# Editing a helical minibinder against a MobA/MobL family protein

The target, a MobA/MobL family protein from Paracoccaceae: MRNPAESQDEYEDEEGRIWPVVKLTPYDRRRIELRDLEAKRDAIQAKGELTAEDQTRLAVLAPLIDKAQKRFDREGQRALDDVSRKRRAIDEYRAGEGREVYNAKRRGVRDQPNADLSELTPDQKKQRELDQNADRKWMKRCRADNWPEARIQAELVVRIRSREAKRAAQVQVDEAEAEMRANPLYGLFG

The starting binder, a 66-residue design with two helices: MSEREEKRRREALQGAAFIAIQLFPVLEEARELLDASEGDPELREALSRLIAAINEFIALVEERRR

This is the structural model for those sequences.
């Protein structure tokens, strides 16, 4: 039994160039499933005279085709909904400087600039390593799913930004709690 | 237009959208190659035409979604 991540991910052409093996996407899988059922229906309907058994088979196929059509339509609609969103995300990522400006506008919680890694505490260095390892594992999964590198890098930016925003919000909560506990009256009211 | 023809038209648009999604990484790679191919004007011209065609196609899909 082969590890899916190790097999079928790449092939080499006659000129030595390396190409990814294109795996079936959910869209492709649903299309094939629908088309196979439709072919069975069409083959039966192409007969000149239908037996009672043929009519029973058509009745069984009808709900299966309907279900397969709905699954395929969902994948198609997902693609339609995503086109503009993905164009915008990639354009923002490529514009580097626009990413910096966008982050500044969205900075509701002001972080200190991380200009010098030598100033990180041991806990901060450990968290940075954990984050880097998690990101590497996530990127490995994306590559196993045949995501192109450009897409992976764009989504990585979003992933990092979300994590940083969440932690900045938690720092604000922690600081507010620390101020409350440092209040000499804190224990008198609760 | 028959129900079958309407279904085919709808599915063609959905397929075009799926292709458009797959073309975003190709567009990024082509742009990077354009920046890296300053010494090969024939390649640069071909890449420019490719990039324009991809952008036009994506815009058409976005327009047809309405």
């Amino acid at each position: 039994m082969r590890n899916p991540a190790e097999s079928q991910d790449e092939y080499e052409d006659e000129e030595g160039r390396i190409w990814p093996v294109v795996k079936l996407t959910p869209y492709d899988r649903r299309r094939i499933e629908l088309r196979d059922l439709e072919a069975k229906r069409d083959a039966i309907q192409a007969k000149g005279e239908l037996t009672a058994e043929d009519q029973t088979r058509l009745a069984v196929l009808a709900p299966l085709i309907d279900k397969a059509q709905k699954r395929f339509d969902r994948e198609g609609q997902r693609a339609l909904d995503d086109v503009s969103r993905k164009r915008r995300a990639i354009d923002e990522y490529r514009a580097g400087e626009g990413r910096e400006v966008y982050n500044a506008k969205r900075r509701g919680v002001r972080d200190q600039p991380n200009a010098d890694l030598s100033e990180l505490t041991p806990d901060q260095k450990k968290q940075r390593e954990l984050d880097q390892n998690a990101d590497r594992k996530w990127m490995k999964r994306c590559r196993a799913d045949n995501w192109p590198e450009a897409r992976i890098q764009a989504e990585l930016v979003v992933r990092i930004r979300s994590r940083e925003a969440k932690r900045a919000a938690q720092v604000q909560v922690d600081e507010a709690e620390a101020e409350m506990r440092a209040n000499p009256l804190y224990g008198l009211f609760g | 237009m028959s129900e079958r023809e309407e279904k085919r038209r709808r599915e063609a648009l959905q397929g075009a959208a799926f292709i458009a999604i797959q073309l975003f990484p190709v567009l990024e790679e082509a742009r990077e190659l354009l920046d890296a191919s300053e010494g090969d004007p024939e390649l640069r011209e071909a890449l420019s035409r490719l990039i324009a065609a991809i952008n036009e196609f994506i815009a058409l899909v976005e327009e047809r979604r309405r």

The site is mostly helical. Its main stretch runs from target Gln69 to Arg106, mixing nonpolar side chains (Phe72, Leu80, Val83, Ile90) with charged ones, and target Thr25, Tyr27 and Asp28 lie alongside. Nothing here has been made or tested, so all structures and binding effects are predictions.

Edits always refer to binder residues. Each mutant is built from and compared with the reference, the best design so far. Initially that is the starting binder, which cannot be placed reliably on the target.

## P25V + R31E

Hypothetically, would P25V + R31E make this binder worse at binding the target or better?

Result: Neither, as predicted binding is about the same. Both edits lie in the first helix, and the binder's placement is uncertain with or without them. The reference stays.

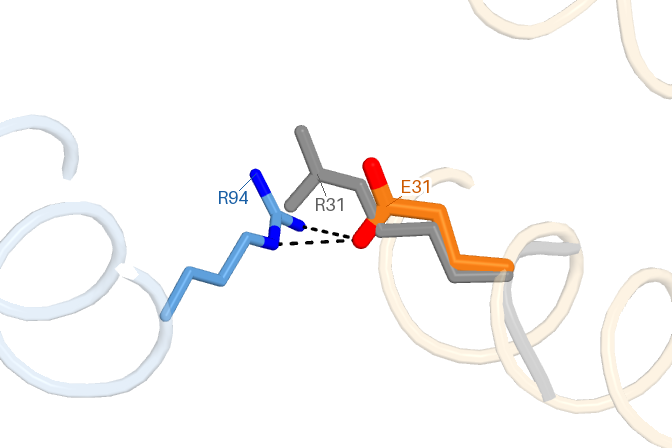
R31E near target Arg94, with the old side chain in gray, the new one in orange and the target residue in blue. Throughout, dashed lines are the polar contacts of just the one model drawn; the text follows the consensus of the predictions, so the two can differ.

## K7R + F18R + E62D

Consider K7R + F18R + E62D. Does it raise, lower or preserve predicted binding?

Result: Lowers it. The first helix trades an aromatic ring for a positive charge, and an acid in the second helix shortens. With no dependable model of either complex, the cause is unclear.

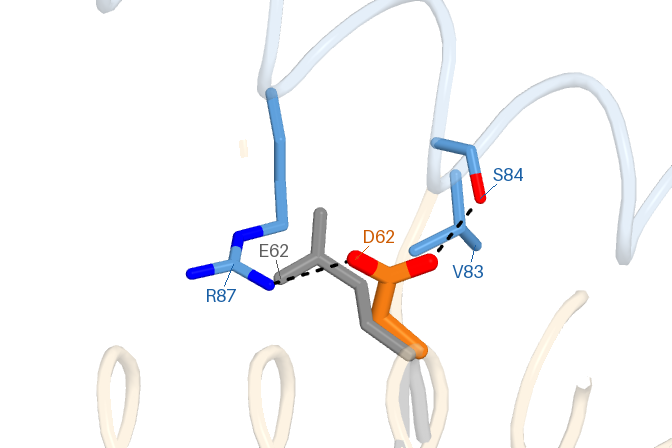
E62D beside target Val83, Ser84 and Arg87, with the old binder overlaid on the new pose.

## Q14N + F24N + E28D

Is the Q14N + F24N + E28D mutant predicted to bind the target worse?

Result: Yes, worse. Three side chains in the first helix shrink, and one also turns polar. The binder still has no well-defined position, so contacts cannot explain the decline.

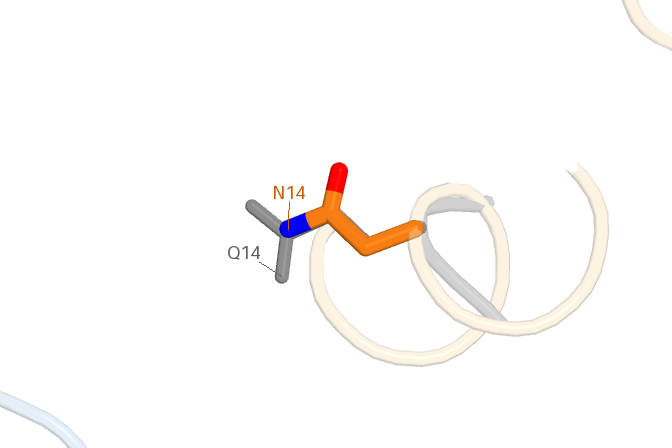
Q14N, with no target residue close enough to draw.

## F18H + I21N

Is predicted binding diminished in the F18H + I21N mutant?

Result: No; it is enhanced, and the binder now has a credible position on the target. In its first helix, His18 rests against target Thr25 and Tyr27 and hydrogen-bonds to Asp28. Binder Asn21 hydrogen-bonds to the target backbone at Ala79 and Val83 and lies against Asp82 and Val83.

Phenylalanine and isoleucine side chains cannot form such bonds, so the new polar groups plausibly fix the helix in register. Both edits carry forward in the new reference.

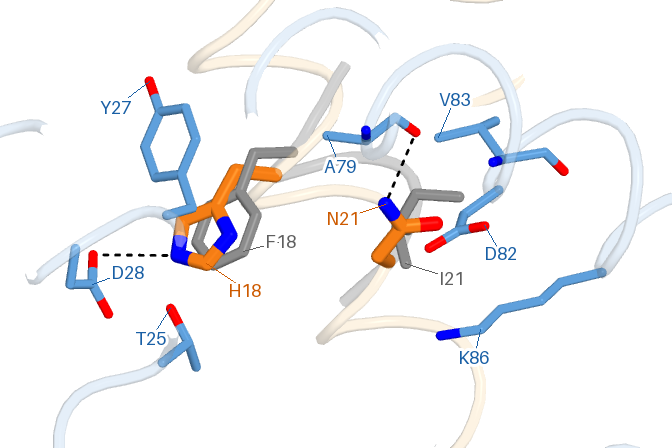
F18H and I21N among target Thr25, Tyr27, Asp28, Ala79, Asp82 and Val83.

## A17V + H18N + V61E

Should I expect A17V + H18N + V61E to boost binding?

Result: No, expect a steep decline, and the binder's placement becomes uncertain again. In the reference, binder Ala17 fits against target Ala79 and Leu80, where a branched valine may be too bulky. Binder Asn18 lacks the ring that meets target Tyr27, and Glu61 puts a charge where valine grazes target Leu80 and Val83. Any of these could contribute.

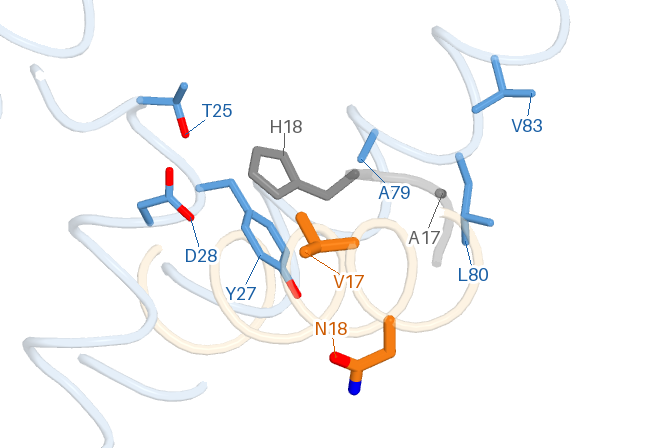
A17V and H18N overlaid on the reference pose near target Tyr27, Asp28, Ala79 and Leu80.

## A17Y + F24I + E28W

Hypothetically, would A17Y + F24I + E28W make binding worse or better?

Result: Far worse, by prediction, with no reliable docking. Tyrosine probably crowds the space that binder Ala17 fills. Isoleucine may not match the reach of binder Phe24 across target Val83, Lys86, Arg87 and Ile90. Binder Trp28 adds bulk where glutamate only brushes target Ile90 and Arg94.

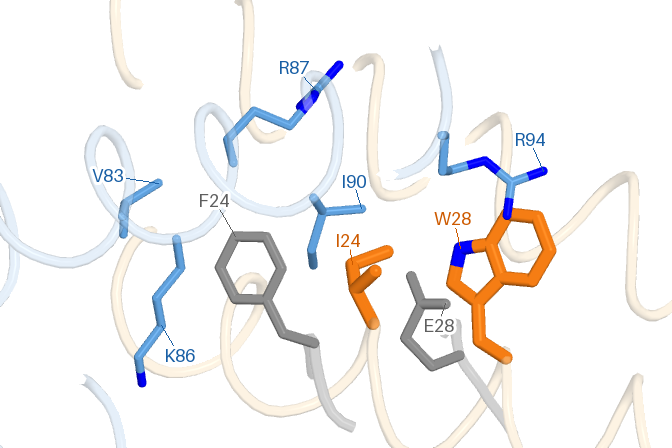
F24I and E28W overlaid on the reference pose near target Val83, Lys86, Arg87, Ile90 and Arg94.

## K7L + H18Y

Consider K7L + H18Y. Does it raise, lower or preserve modelled binding?

Result: Lowers it, and the complex becomes poorly defined. Leucine cannot reproduce the hydrogen bond from binder Lys7 to target Gln69. Tyrosine keeps a ring at binder position 18, but its hydroxyl sits farther out than histidine's nitrogens and may miss target Asp28.

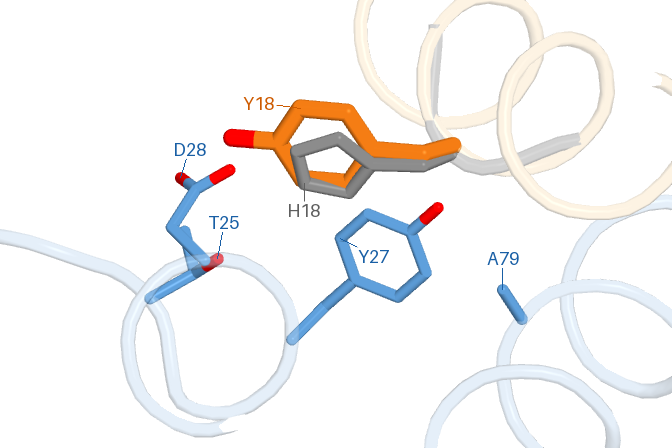
H18Y overlaid on the reference pose near target Thr25, Tyr27, Asp28 and Ala79.

## L13G + F24S

Is the L13G + F24S mutant expected to bind worse?

Result: Yes, worse, and its position is uncertain. The edits remove binder Leu13, which leans on target Leu80, and the ring of binder Phe24, which spans target Val83 to Ile90. Lost nonpolar contact is a likely cause, and glycine may also loosen the helix.

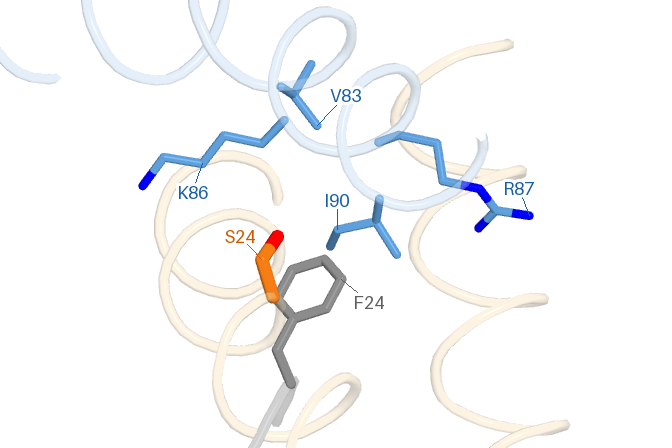
F24S beside target Val83, Lys86, Arg87 and Ile90.

## Q14F + D35E + N55D

Is computed binding diminished in the Q14F + D35E + N55D mutant?

Result: No; it is greatly enhanced. Binder Gln14 meets only target Gly76 and Leu80, whereas Phe14 also reaches Tyr27, Phe72 and Asp73. Glycine has no side chain, so target Gly76 plausibly leaves a hollow that suits a flat ring.

Binder Glu35 and Asp55 make no lasting contact here. Elsewhere, binder Glu62 gains a hydrogen bond to target Ser84, and binder Arg65 gains one to the backbone of target Leu80. Phe14 is the most visible change, but its share of the gain is not isolated. All three edits enter the reference.

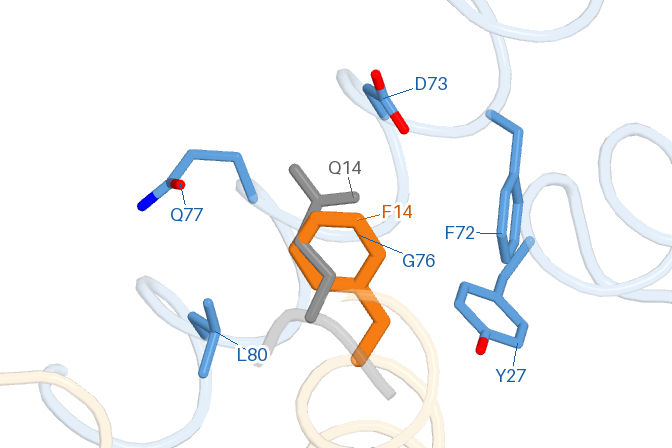
Q14F among target Tyr27, Phe72, Asp73, Gly76 and Leu80.

## E11K + E32D

Should I expect E11K + E32D to boost binding?

Result: No, expect a decline. Binder Glu11 forms a salt bridge with target Arg35, hydrogen-bonds to Gln69 and lies against Phe72. Lysine reverses the charge and only skims Phe72. Binder Asp32 gains salt bridges to target Arg94 and Arg106, which apparently do not compensate.

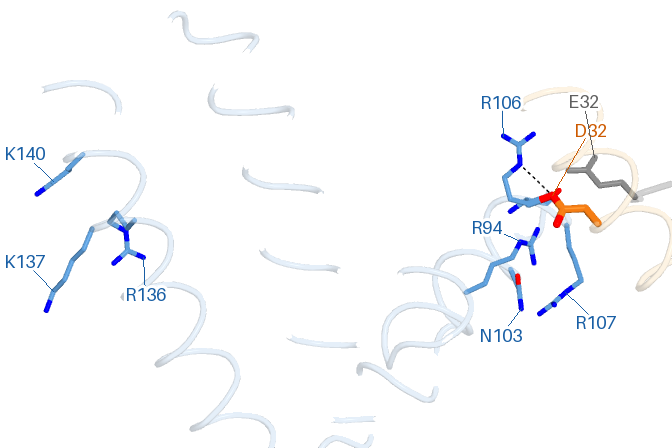
E32D near target Arg94, Asn103 and Arg106.

## E11P + L13A

Hypothetically, would E11P + L13A make binding worse or better?

Result: Far worse, in the prediction. Binder Pro11 loses all of glutamate's contacts and, lacking a backbone amide hydrogen, may distort the helix. Binder Ala13 hardly reaches target Leu80. The links from binder Lys7 to target Glu38 and from binder Glu62 to target Ser84 also vanish.

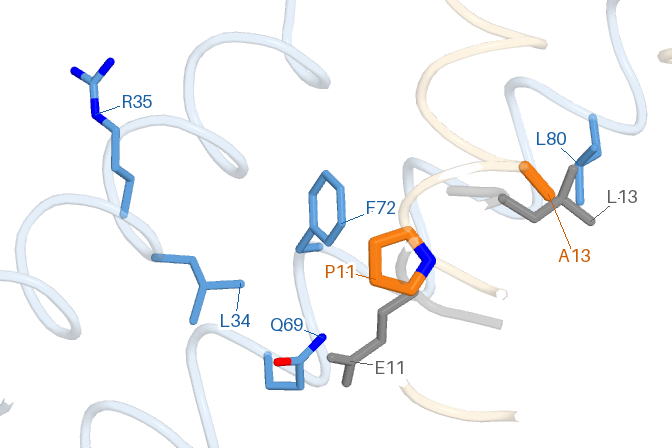
E11P and L13A near target Arg35, Gln69, Phe72 and Leu80.

## H18F + N21I

Consider H18F + N21I. Does it raise, lower or preserve predicted binding?

Result: Lowers it. These edits restore the starting residues, which still touch the target but lose the hydrogen bonds to its Asp28 and its backbone at Ala79 and Val83. Binder Arg65 also loses its bond to target Leu80. This supports a polar pair here, without showing which member matters more.

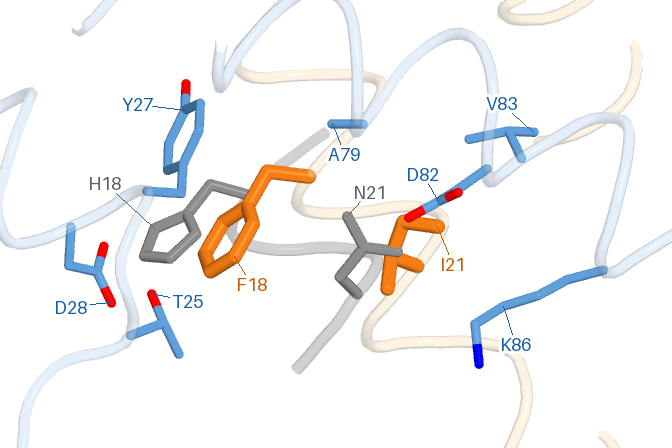
H18F and N21I among target Tyr27, Asp28, Ala79, Asp82, Val83 and Lys86.

## K7T + E29Q

Is the K7T + E29Q mutant predicted to bind worse?

Result: Yes, worse. Binder Lys7 forms a salt bridge with target Glu38, despite the positive target Arg35 nearby, while the shorter threonine makes no stable contact. Binder position 29 has no regular partner either way, so the lost bridge is the likelier cause.

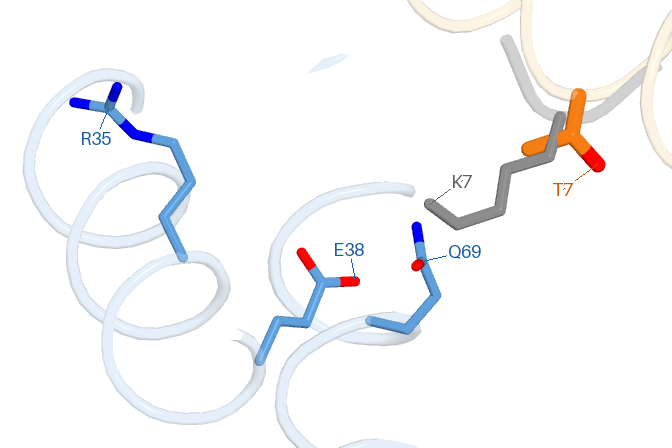
K7T near target Arg35, Glu38 and Gln69.

## F14I + E35Y + R65K

Is modelled binding diminished in the F14I + E35Y + R65K mutant?

Result: Yes, greatly diminished, and the binder shifts. Its Ile14 still touches target Tyr27, Phe72 and Gly76 but loses Asp73 and Leu80. Binder Lys65 keeps the salt bridge to target Asp81, but hydrogen-bonds to Ser84 instead of the Leu80 backbone. Binder Tyr35 finds target Ser162, while binder Glu11 and Gly15 lose hydrogen bonds. A poorer fit at position 14 may help unseat the helix.

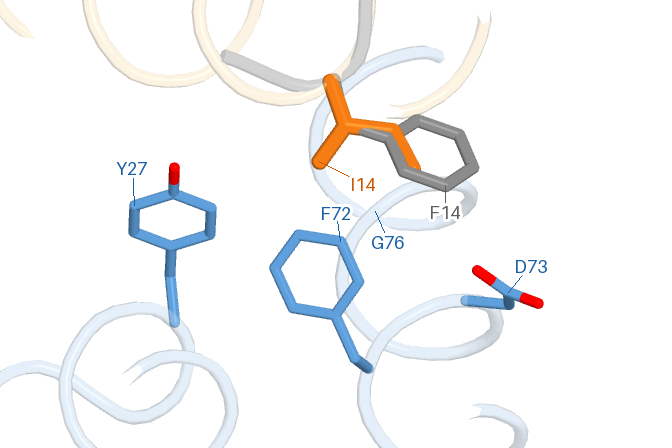
F14I among target Tyr27, Phe72, Asp73 and Gly76, with the old binder overlaid on the new pose.

## R10H + R31W

Should I expect R10H + R31W to boost binding?

Result: No, expect little change. Binder His10 gives up arginine's salt bridge to target Asp73. Binder Trp31 removes a positive charge near target Arg94 and settles against Tyr93. Loss and gain may cancel, and the reference stays.

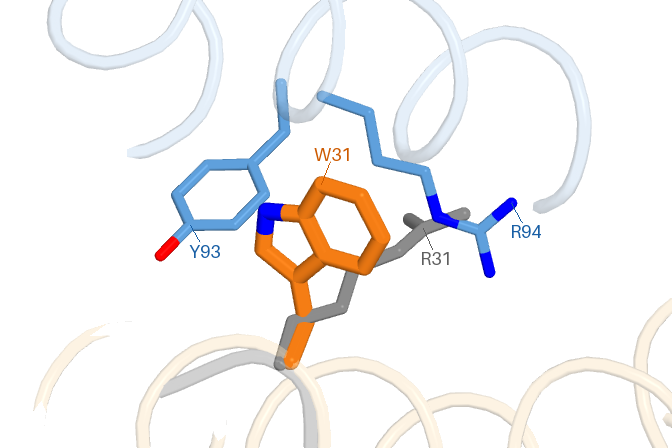
R31W beside target Tyr93 and Arg94, with the old binder overlaid on the new pose.

## L13F + A59V + E62T

Hypothetically, would L13F + A59V + E62T make binding worse or better?

Result: Worse, as computed. Binder Phe13 still meets target Leu80, and binder Val59, like alanine, only grazes target Arg87. Binder Thr62 hydrogen-bonds to target Arg87 instead of Ser84, and binder Arg65 loses its bond to the target backbone. Other contacts appear, however, so the decline has no clear explanation.

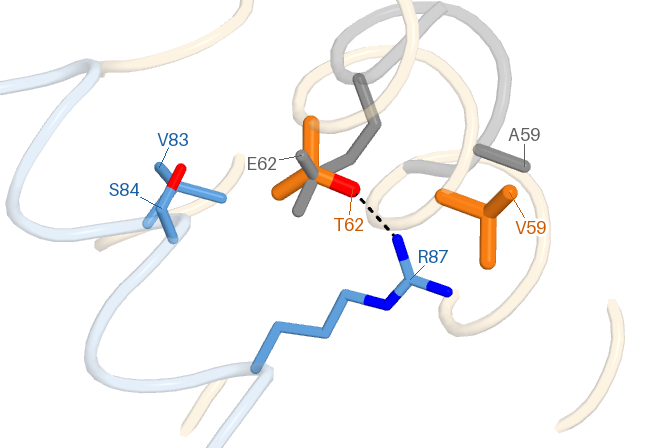
A59V and E62T beside target Val83, Ser84 and Arg87.

## R31M + V61I

Consider R31M + V61I. Does it raise, lower or preserve predicted binding?

Result: Raises it. Binder Arg31 sits close to the similarly charged target Arg94, whereas neutral, flexible Met31 lies against both Tyr93 and Arg94, plausibly replacing repulsion with packing. Binder Ile61 only brushes target Leu80 and Val83, where valine rests on Val83.

Binder Leu27 now reaches target Ile90, binder Ile58 meets target Arg87, and target Arg94 pairs with binder Asp55 instead of Glu28. The last two changes also occur with R10H + R31W, so they do not guarantee a gain. Both edits enter the reference.

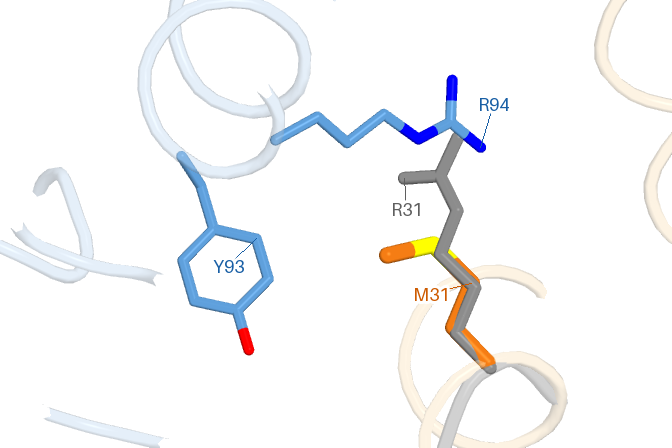
R31M beside target Tyr93 and Arg94, with the old binder overlaid on the new pose.

## N21E + L27D

Is the N21E + L27D mutant expected to bind worse?

Result: Yes, worse. Binder Glu21 gains a salt bridge to target Arg78, but loses asparagine's hydrogen bonds to the backbone and sits near the negative target Asp82. Binder Asp27 loses leucine's contact with target Ile90. The binder shifts, and its Phe14 and Phe24 both shed contacts, suggesting that one or both acids fit poorly.

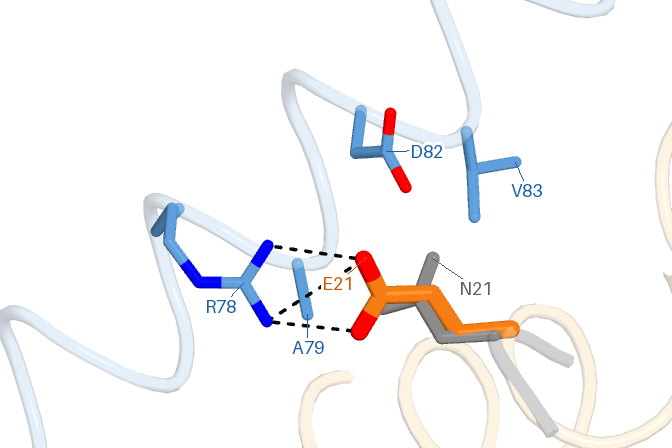
N21E near target Arg78, Ala79, Asp82 and Val83, with the old binder overlaid on the new pose.

## What the target wants from a binder

The best design is the R31M + V61I mutant, which is predicted to bind far better than the start and has a confidently modelled interface. In all, it carries Q14F + F18H + I21N + R31M + D35E + N55D + V61I.

Its sequence: MSEREEKRRREALFGAAHIANQLFPVLEEAMELLEASEGDPELREALSRLIAAIDEFIALIEERRR

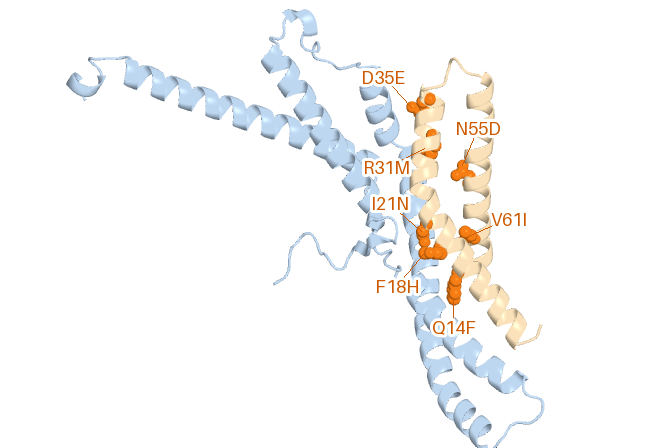
The whole final complex, with the target in pale blue, the binder in pale orange and side chains that differ from the start as orange spheres.

Because edits always come in groups, preferences at single positions are inferences. The predictions favor a largely nonpolar face on the binder's first helix: Phe14 over target Gly76, Leu13 and a small Ala17 against target Leu80, and Phe24 and Leu27 toward target Ile90. A neutral side chain such as Met31 appears to suit target Tyr93 and Arg94.

Within that face, they favor the polar pair His18 and Asn21. In the final model, binder Asn21 bonds to the target backbone, and binder His18 rests on target Tyr27, though without its earlier bond to Asp28.

Around the edge, they favor complementary partners. Binder Lys7, Arg10 and Arg65 pair with target Glu38, Asp73 and Asp81, respectively. Binder acids face target Arg94 and Arg106, while binder Glu11 and Glu62 hydrogen-bond to target Gln69 and Ser84.

The predictions disfavor binders that lose the rings at positions 14 and 24, add bulk at 17, make both 18 and 21 nonpolar, place acids at 21 and 27, or put proline or glycine at 11 or 13 in the first helix.